# Shaping a minibinder against a LUD domain

A phenylalanine projects from a helix of the target, a LUD domain-containing protein from Candidatus Marsarchaeota. Leucines and a tyrosine surround it, beside a strand that pairs with the 79-residue binder.

Target sequence: MQQFLRFKERLDELGVECVTGTLENILDSLVADLKKFERVLLADLPQQLESVILSKTRAVSLSTCTLKQIEEAEVCVAHTNEVVVEAGSLVLVSRSTRHRLATTLPERLYVICTSPKIYDTLYEYFLNRLPLEPNTTTTFISGPSRTADIEQILIKGVHGPKFVKVYFEKYN

Starting binder: NSEEFKKLLDKIFKDYPDPEKVKGSDYKYAVKITSMRSPDEKIGKSAAIKSAEELLELATKPEGQALSKYNFGLEVEFF

Predicted complex (target, then binder):
């Protein structure tokens, strides 16, 4: 697929690692990676995916965790169906402030992308998706934050994750 | 270049108000763009946008297309 190849090239330029395969393959890869961490947070995943990951890892669900657990998570796992080639973006829709925090505060954001829809440009994305769902925030994550240091901590001026990895469902 | 990114954001949002100043009005979207490439430069700008048509227009402008040259974060909130 020409779109995927261009997306992959953009991810490489942004320093975003991308693993591809069947749903089962990418889920297995994700689970193996998550076992390397003690504090793993699942940010509003589809129920079937969440159940599998919870059964095989020490992850906790965003629906039951505290703000402190969000702040202390080493890795957040998020889900999307949508990506944008031009900007190398993963499209995350937050229906709560907790989801928005969970996907931007931890140093590592691992995104599982299932049944993916690939948009070439932001214009194409908005043309197909506007008007957006009320009371949501749509975040386009275009690579990791190179911020490093300054620190801190609480929201307002959240920089985004320092490491981003994509688990992209693709057959063949 | 951080200075080029600042100027680009200023051009993109030139005629759009600060979301905090128009809260509770007929504006429908808040758009925030931030730099994610330079840790020493916390560069970002927000703008309030009235409609989907205006948001689409911003996405087609040369200034908006130039964003792809940078590692940036983009958030779009619909009220």
């Amino acid at each position: 697929m020409q779109q995927f190849l261009r997306f992959k090239e953009r991810l490489d330029e942004l320093g975003v690692e991308c693993v591809t395969g069947t749903l089962e393959n990418i889920l297995d890869s994700l689970v193996a990676d998550l076992k390397k961490f003690e504090r793993v947070l699942l940010a509003d995943l589809p129920q079937q995916l969440e159940s599998v990951i919870l059964s095989k890892t020490r992850a906790v669900s965003l629906s039951t965790c505290t703000l402190k657990q969000i702040e202390e998570a080493e890795v957040c796992v998020a889900h999307t169906n949508e990506v944008v080639v031009e900007a190398g973006s993963l499209v995350l829709v937050s229906r709560s402030t907790r989801h928005r925090l969970a996907t931007t505060l931890p140093e590592r954001l691992y995104v599982i992308c299932t049944s993916p829809k690939i948009y070439d440009t932001l214009y194409e994305y908005f043309l197909n998706r506007l008007p957006l769902e009320p009371n949501t925030t749509t975040t386009f994550i275009s690579g990791p934050s190179r911020t490093a240091d300054i620190e801190q901590i609480l929201i307002k001026g959240v920089h985004g994750p320092k490491f981003v990895k994509v688990y992209f469902e693709k057959y063949n | 270049n951080s200075e080029e990114f600042k100027k680009l954001l200023d051009k993109i949002f030139k005629d759009y108000p600060d979301p905090e100043k128009v809260k509770g009005s007929d504006y429908k979207y808040a758009v925030k763009i931030t730099s994610m490439r330079s840790p020493d430069e916390k560069i970002g700008k927000s703008a309030a946008i009235k409609s989907a048509e205006e948001l689409l227009e911003l996405a087609t402008k040369p200034e908006g297309q130039a964003l792809s040259k940078y590692n940036f974060g983009l958030e779009v909130e619909f009220f």

All structures and outcomes here are computed, not measured. Each mutant is built from the working design, the best so far, and compared with it. Changes are always made in the binder.

## 1. Position 52

Ala52, in the binder's second helix, rests on target Leu130. Is aspartate in its place a gain or a loss?

A predicted gain, and this becomes the working design. Asp52 also reaches target Pro131. Binder Tyr29 gains a hydrogen bond to target Leu132, while binder Phe78 loses one to target Asn135. The benefit may come from this local adjustment.

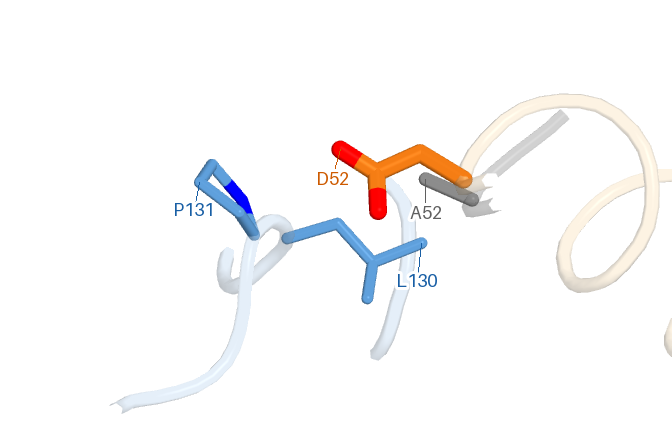
Aspartate (orange) in place of Ala52 (gray), with target Leu130 and Pro131 (blue). Dashes in these pictures mark polar contacts in a single prediction; the text goes by what most predictions agree on, which may be fewer bonds.

## 2. Position 39

Loop residue Pro39 grazes target Arg146, Thr147 and Ala148. Does aspartate in its place damage binding?

It doesn't; predicted binding is stable, and the working design stands. Asp39 finds no lasting partner, suggesting that the proline's contacts matter little.

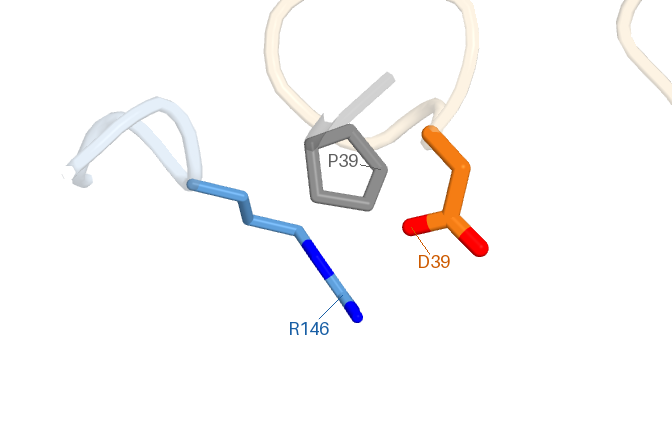
Aspartate in place of Pro39 near target Arg146, with the old binder overlaid on the new pose.

## 3. Position 59

Ala59, in the second helix, touches target Tyr123. Does valine in its place reduce binding?

No, modelled binding holds, but alanine stays. Valine additionally reaches target Leu122 and Phe126, so a little more nonpolar bulk seems tolerated without being useful.

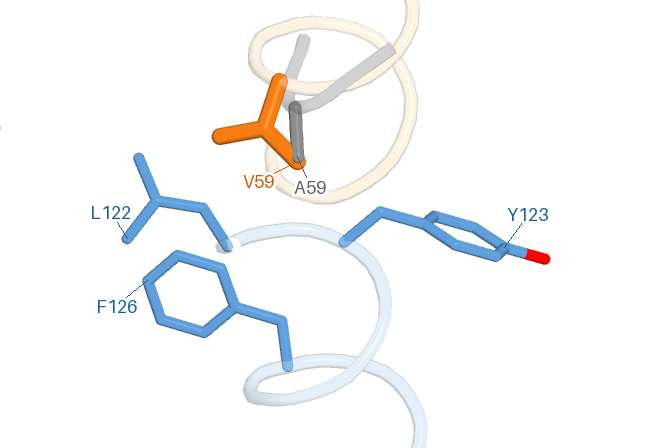
Valine in place of Ala59, with target Leu122, Tyr123 and Phe126.

## 4. Position 56

On the same helix, Leu56 nestles among target Tyr123, Phe126, Leu127 and Leu130. Is phenylalanine in its place a gain or a loss?

A predicted loss, so leucine stays. The ring meets the same partners, but may fit them less comfortably than a smaller, branched side chain.

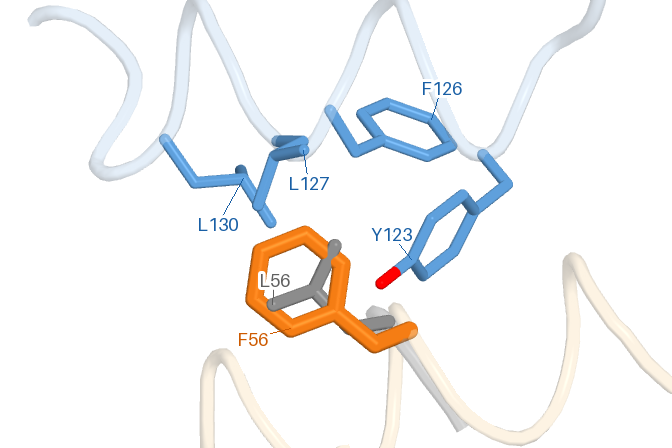
Phenylalanine in place of Leu56, with target Tyr123, Phe126, Leu127 and Leu130.

## 5. Position 29

Tyr29, in the first strand, lies against target Leu130 and Leu132 and hydrogen-bonds to the latter's backbone. Does leucine in its place damage binding?

It does; predicted binding suffers badly, and tyrosine stays. The mutant cannot be placed reliably on the target. Leucine lacks both ring and hydroxyl, which probably help anchor the binder.

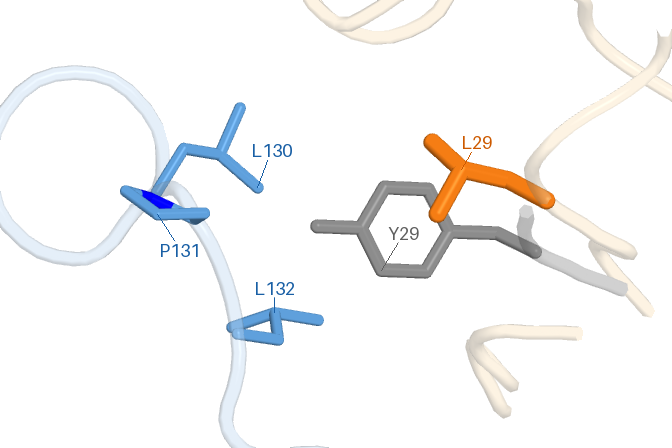
Leucine in place of Tyr29, with target Leu130, Pro131 and Leu132.

## 6. Position 69

Lys69, in the third helix, brushes target Arg10. Does glutamine in its place reduce binding?

No, computed binding holds, and the working design is unchanged. Gln69 makes no persistent contact, so the position looks peripheral. A new backbone hydrogen bond between binder Phe72 and target Ser142 brings no evident benefit.

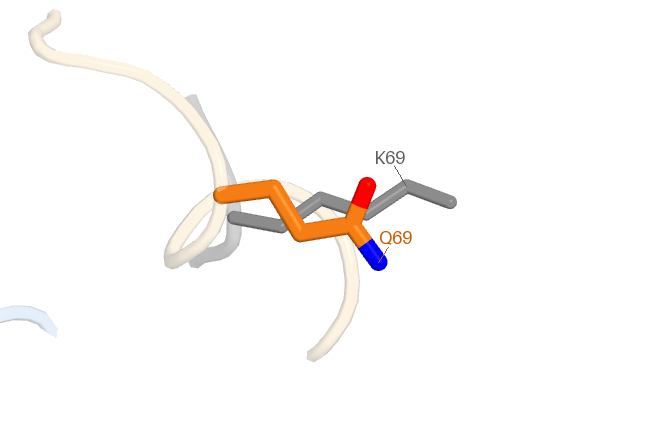
Glutamine in place of Lys69, with no target residue near enough to draw.

## 7. Positions 39 and 52

Pro39 skims target Arg146 through Ala148, while Asp52 meets target Leu130 and Pro131. Is serine in place of Pro39, with methionine in place of Asp52, a gain or a loss?

A large predicted loss, and neither is kept. The binder sits differently, with Ser39 grazing target Val158 and Met52 retaining the aspartate's partners. Since Pro39 has tolerated replacement, losing the acid at 52 is a plausible cause, but neither change is tested alone.

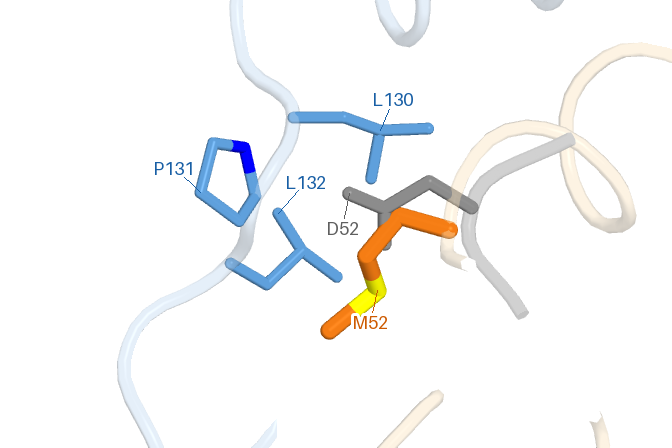
Methionine in place of Asp52, with target Leu130, Pro131 and Leu132.

## 8. Positions 36 and 73

Loop residue Met36 contacts target Ser145 and pairs with the backbone of Arg146. Gly73, in the binder's third strand, just reaches target Phe140. Does glutamine in place of Met36, with isoleucine in place of Gly73, damage binding?

It doesn't; predicted binding improves, and both are carried forward. Gln36 shifts to target Thr147, Ile73 meets target Val158, and binder Phe72 gains a backbone hydrogen bond with target Ser142. Isoleucine may steady the strand better than glycine, though either change could be responsible.

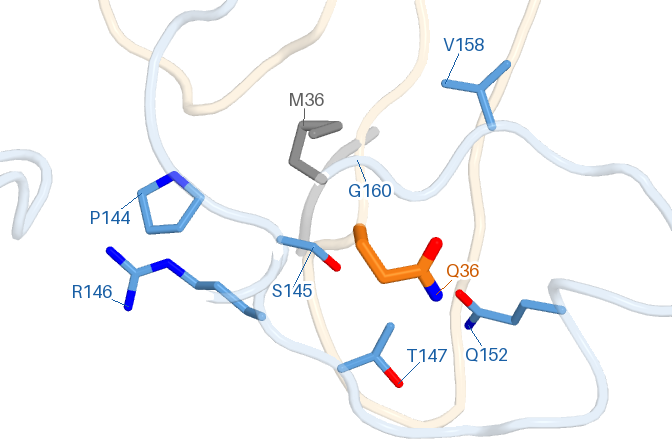
Glutamine in place of Met36, with target residues including Ser145, Arg146 and Thr147.

## 9. Positions 29 and 77

Tyr29 leans on target Leu130 and Leu132, while third-strand Glu77 lightly touches target Arg100, Thr136 and Thr137. Does glutamate in place of Tyr29, with aspartate in place of Glu77, reduce binding?

Yes, modelled binding falls sharply, and both are dropped. No dependable arrangement of the complex emerges. The resemblance to mutant 5 points to the missing tyrosine, although Asp77 may contribute.

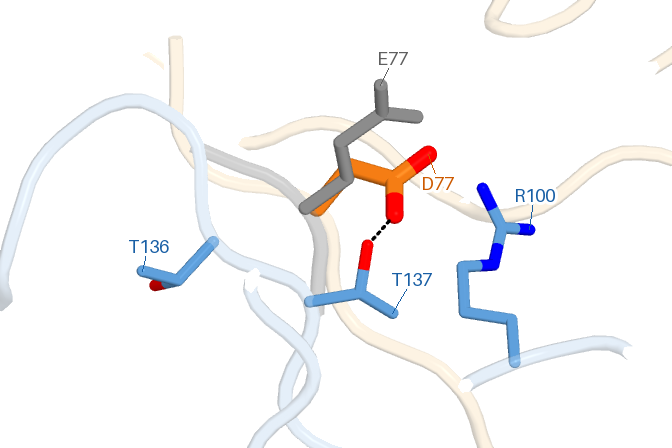
Aspartate in place of Glu77, with target Arg100, Thr136 and Thr137.

## 10. Position 72

Third-strand Phe72 presses against target Ala87 and Ser142. Is glutamine in its place a gain or a loss?

A computed loss, so phenylalanine stays. Gln72 keeps the backbone bond to target Ser142 but leaves Ala87 for Pro144 and Ser145. Binder Ser68 also loses its hydrogen bond to target Arg10. A polar amide probably cannot reproduce the ring's packing.

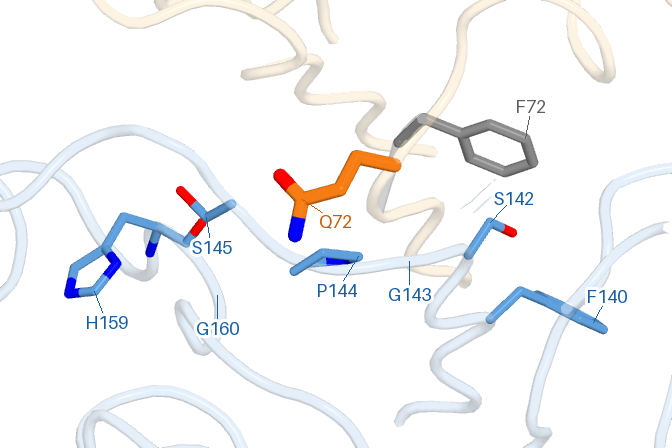
Glutamine in place of Phe72, with target residues including Ser142, Pro144 and Ser145.

## 11. Position 59

Ala59 sits against target Tyr123. Does lysine in its place damage binding?

It does; predicted binding suffers, and alanine remains. Lys59 contacts target Leu122 instead. Given that valine is tolerated, the likely trouble is a long, charged side chain on a hydrophobic surface.

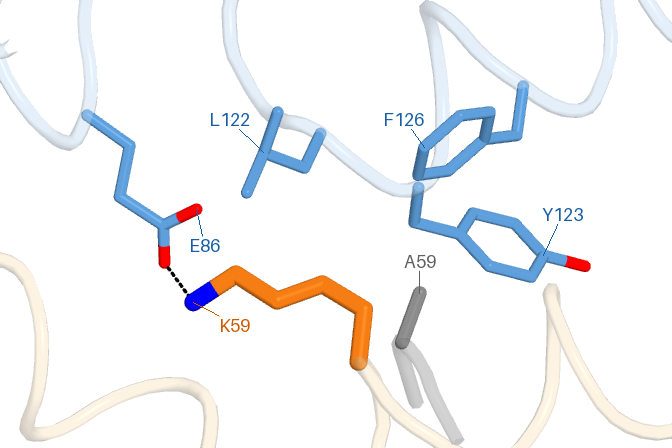
Lysine in place of Ala59, with target Glu86, Leu122, Tyr123 and Phe126.

## 12. Position 78

Third-strand Phe78 covers target Leu132, Glu133 and Pro134 and pairs with the backbone of Thr136. Does alanine in its place reduce binding?

No, it increases predicted binding and joins the working design. Ala78 keeps target Leu132 and Thr136 and restores the backbone bond to Asn135. Binder Ala59 also gains target Leu122 and Phe126. Removing the ring may let the strands pair more closely.

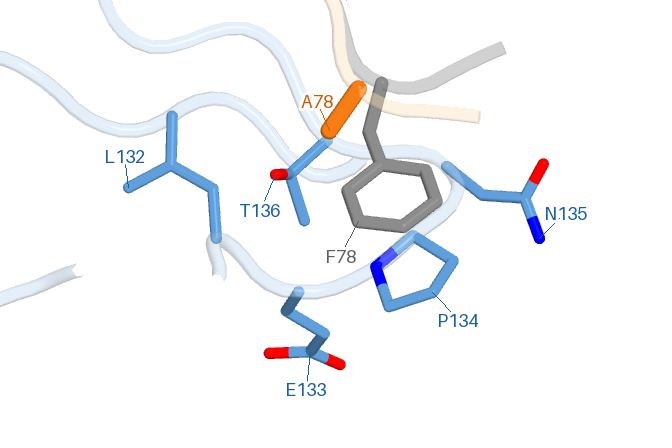
Alanine in place of Phe78, with target Leu132 through Thr136.

## 13. Positions 32 and 52

First-strand Lys32 brushes target Lys156 and Gly157, while Asp52 touches target Leu130 and Pro131. Is glutamine in place of Lys32, with glutamate in place of Asp52, a gain or a loss?

Seemingly neither; the prediction is a wash, and the pair is set aside. Gln32 has no regular partner, and Glu52 keeps the aspartate's contacts, suggesting that either acid serves.

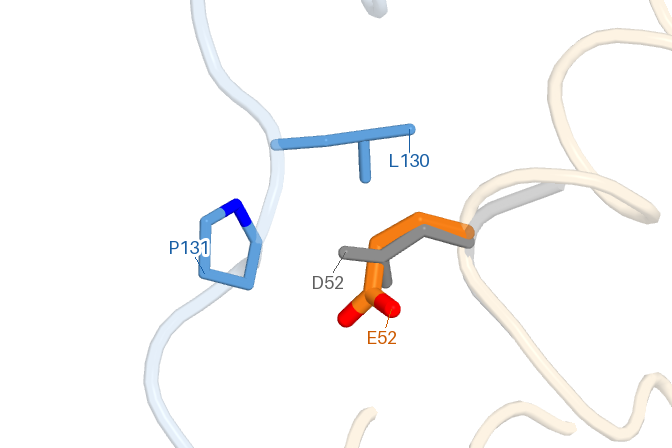
Glutamate in place of Asp52, with target Leu130 and Pro131.

## 14. Positions 37 and 64

Loop residue Arg37 grazes target Arg146, while Gly64, in the binder's third helix, has no lasting contact. Does aspartate in place of Arg37, with phenylalanine in place of Gly64, damage binding?

It doesn't; computed binding improves, and both are kept. Asp37 forms a salt bridge with target Arg146, Phe64 settles on target Leu122, and binder Gln36 pairs with the backbone of target Arg146. Replacing like charges with opposite ones and covering a leucine could each help, but their effects cannot be separated.

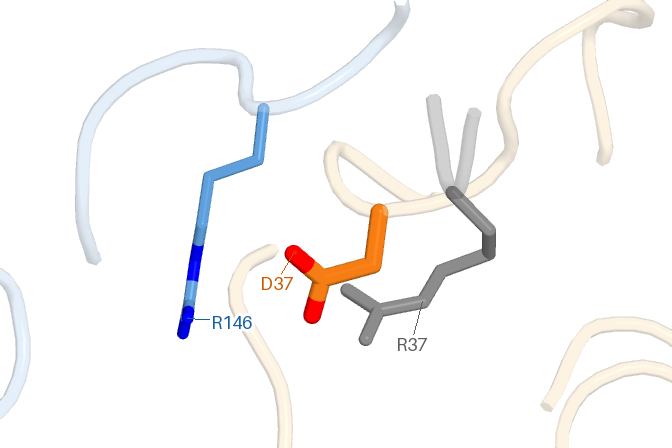
Aspartate in place of Arg37, with target Arg146.

## 15. Position 40

Loop residue Asp40 only just reaches target Ile150. Does valine in its place reduce binding?

No, predicted binding holds, and aspartate stays. Val40 finds no stable contact, and binder Gln36 loses a hydrogen bond to target His159 at little apparent cost. This position probably lies at the fringe of the interface.

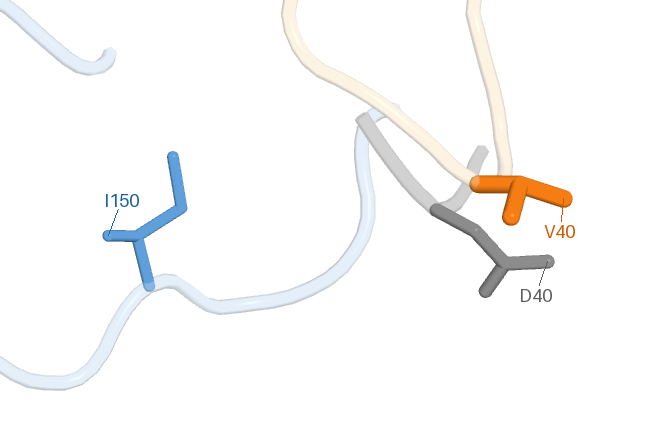
Valine in place of Asp40, with target Ile150.

## 16. Positions 39 and 65

Pro39 skims target Thr147, Ala148 and Ile150, while third-helix Gln65 brushes target Glu86. Is aspartate in place of Pro39, with lysine in place of Gln65, a gain or a loss?

A wash in the prediction, so neither is adopted. Asp39 rests on target Thr147 and Ala148 and hydrogen-bonds to the latter's backbone, while Lys65 only grazes target Glu86. The contacts do not explain why the added bond brings no gain.

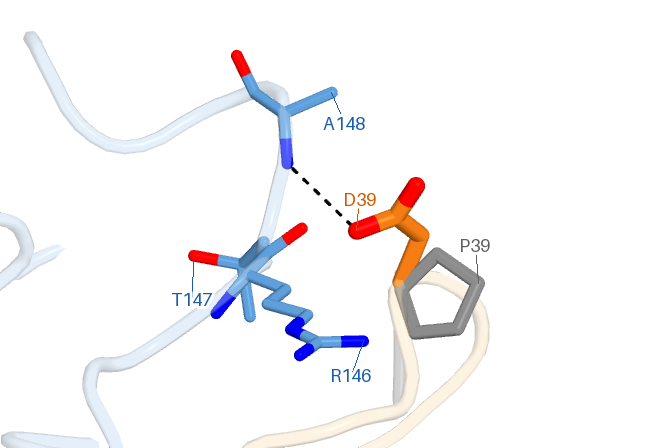
Aspartate in place of Pro39, with target Arg146, Thr147 and Ala148.

## What this target wants

The best design is mutant 14, predicted to bind far better than the start, with a confidently modelled interface. It carries Gln36, Asp37, Asp52, Phe64, Ile73 and Ala78.

Final binder: NSEEFKKLLDKIFKDYPDPEKVKGSDYKYAVKITSQDSPDEKIGKSAAIKSDEELLELATKPEFQALSKYNFILEVEAF

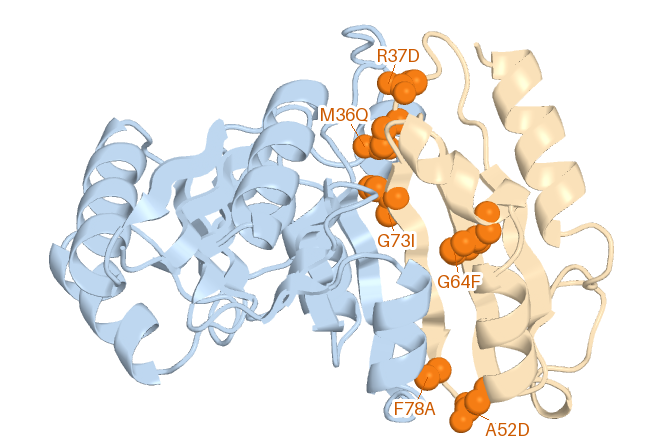
The final complex, with the target pale blue, the binder pale orange and side chains that differ from the start as orange spheres.

The predictions favor a binder strand whose positions 72, 74, 76 and 78 pair with the target backbone from Ser142 to Asn135. This strand does well with a ring at 72, nonpolar Leu74 and Val76, a small residue at 78, and Glu75 forming a salt bridge with target Arg100.

Around target Phe126, they favor leucine at binder position 56 and alanine or valine at 59, with tyrosine at 29 and an acid at 52 beside target Leu130. Gln36 with Ile73 is supported only as a pair, as is Asp37 facing target Arg146 with Phe64 on target Leu122.

The predictions argue against replacing binder Tyr29, or placing a bulky ring at 56 or 78, lysine at 59 or glutamine at 72.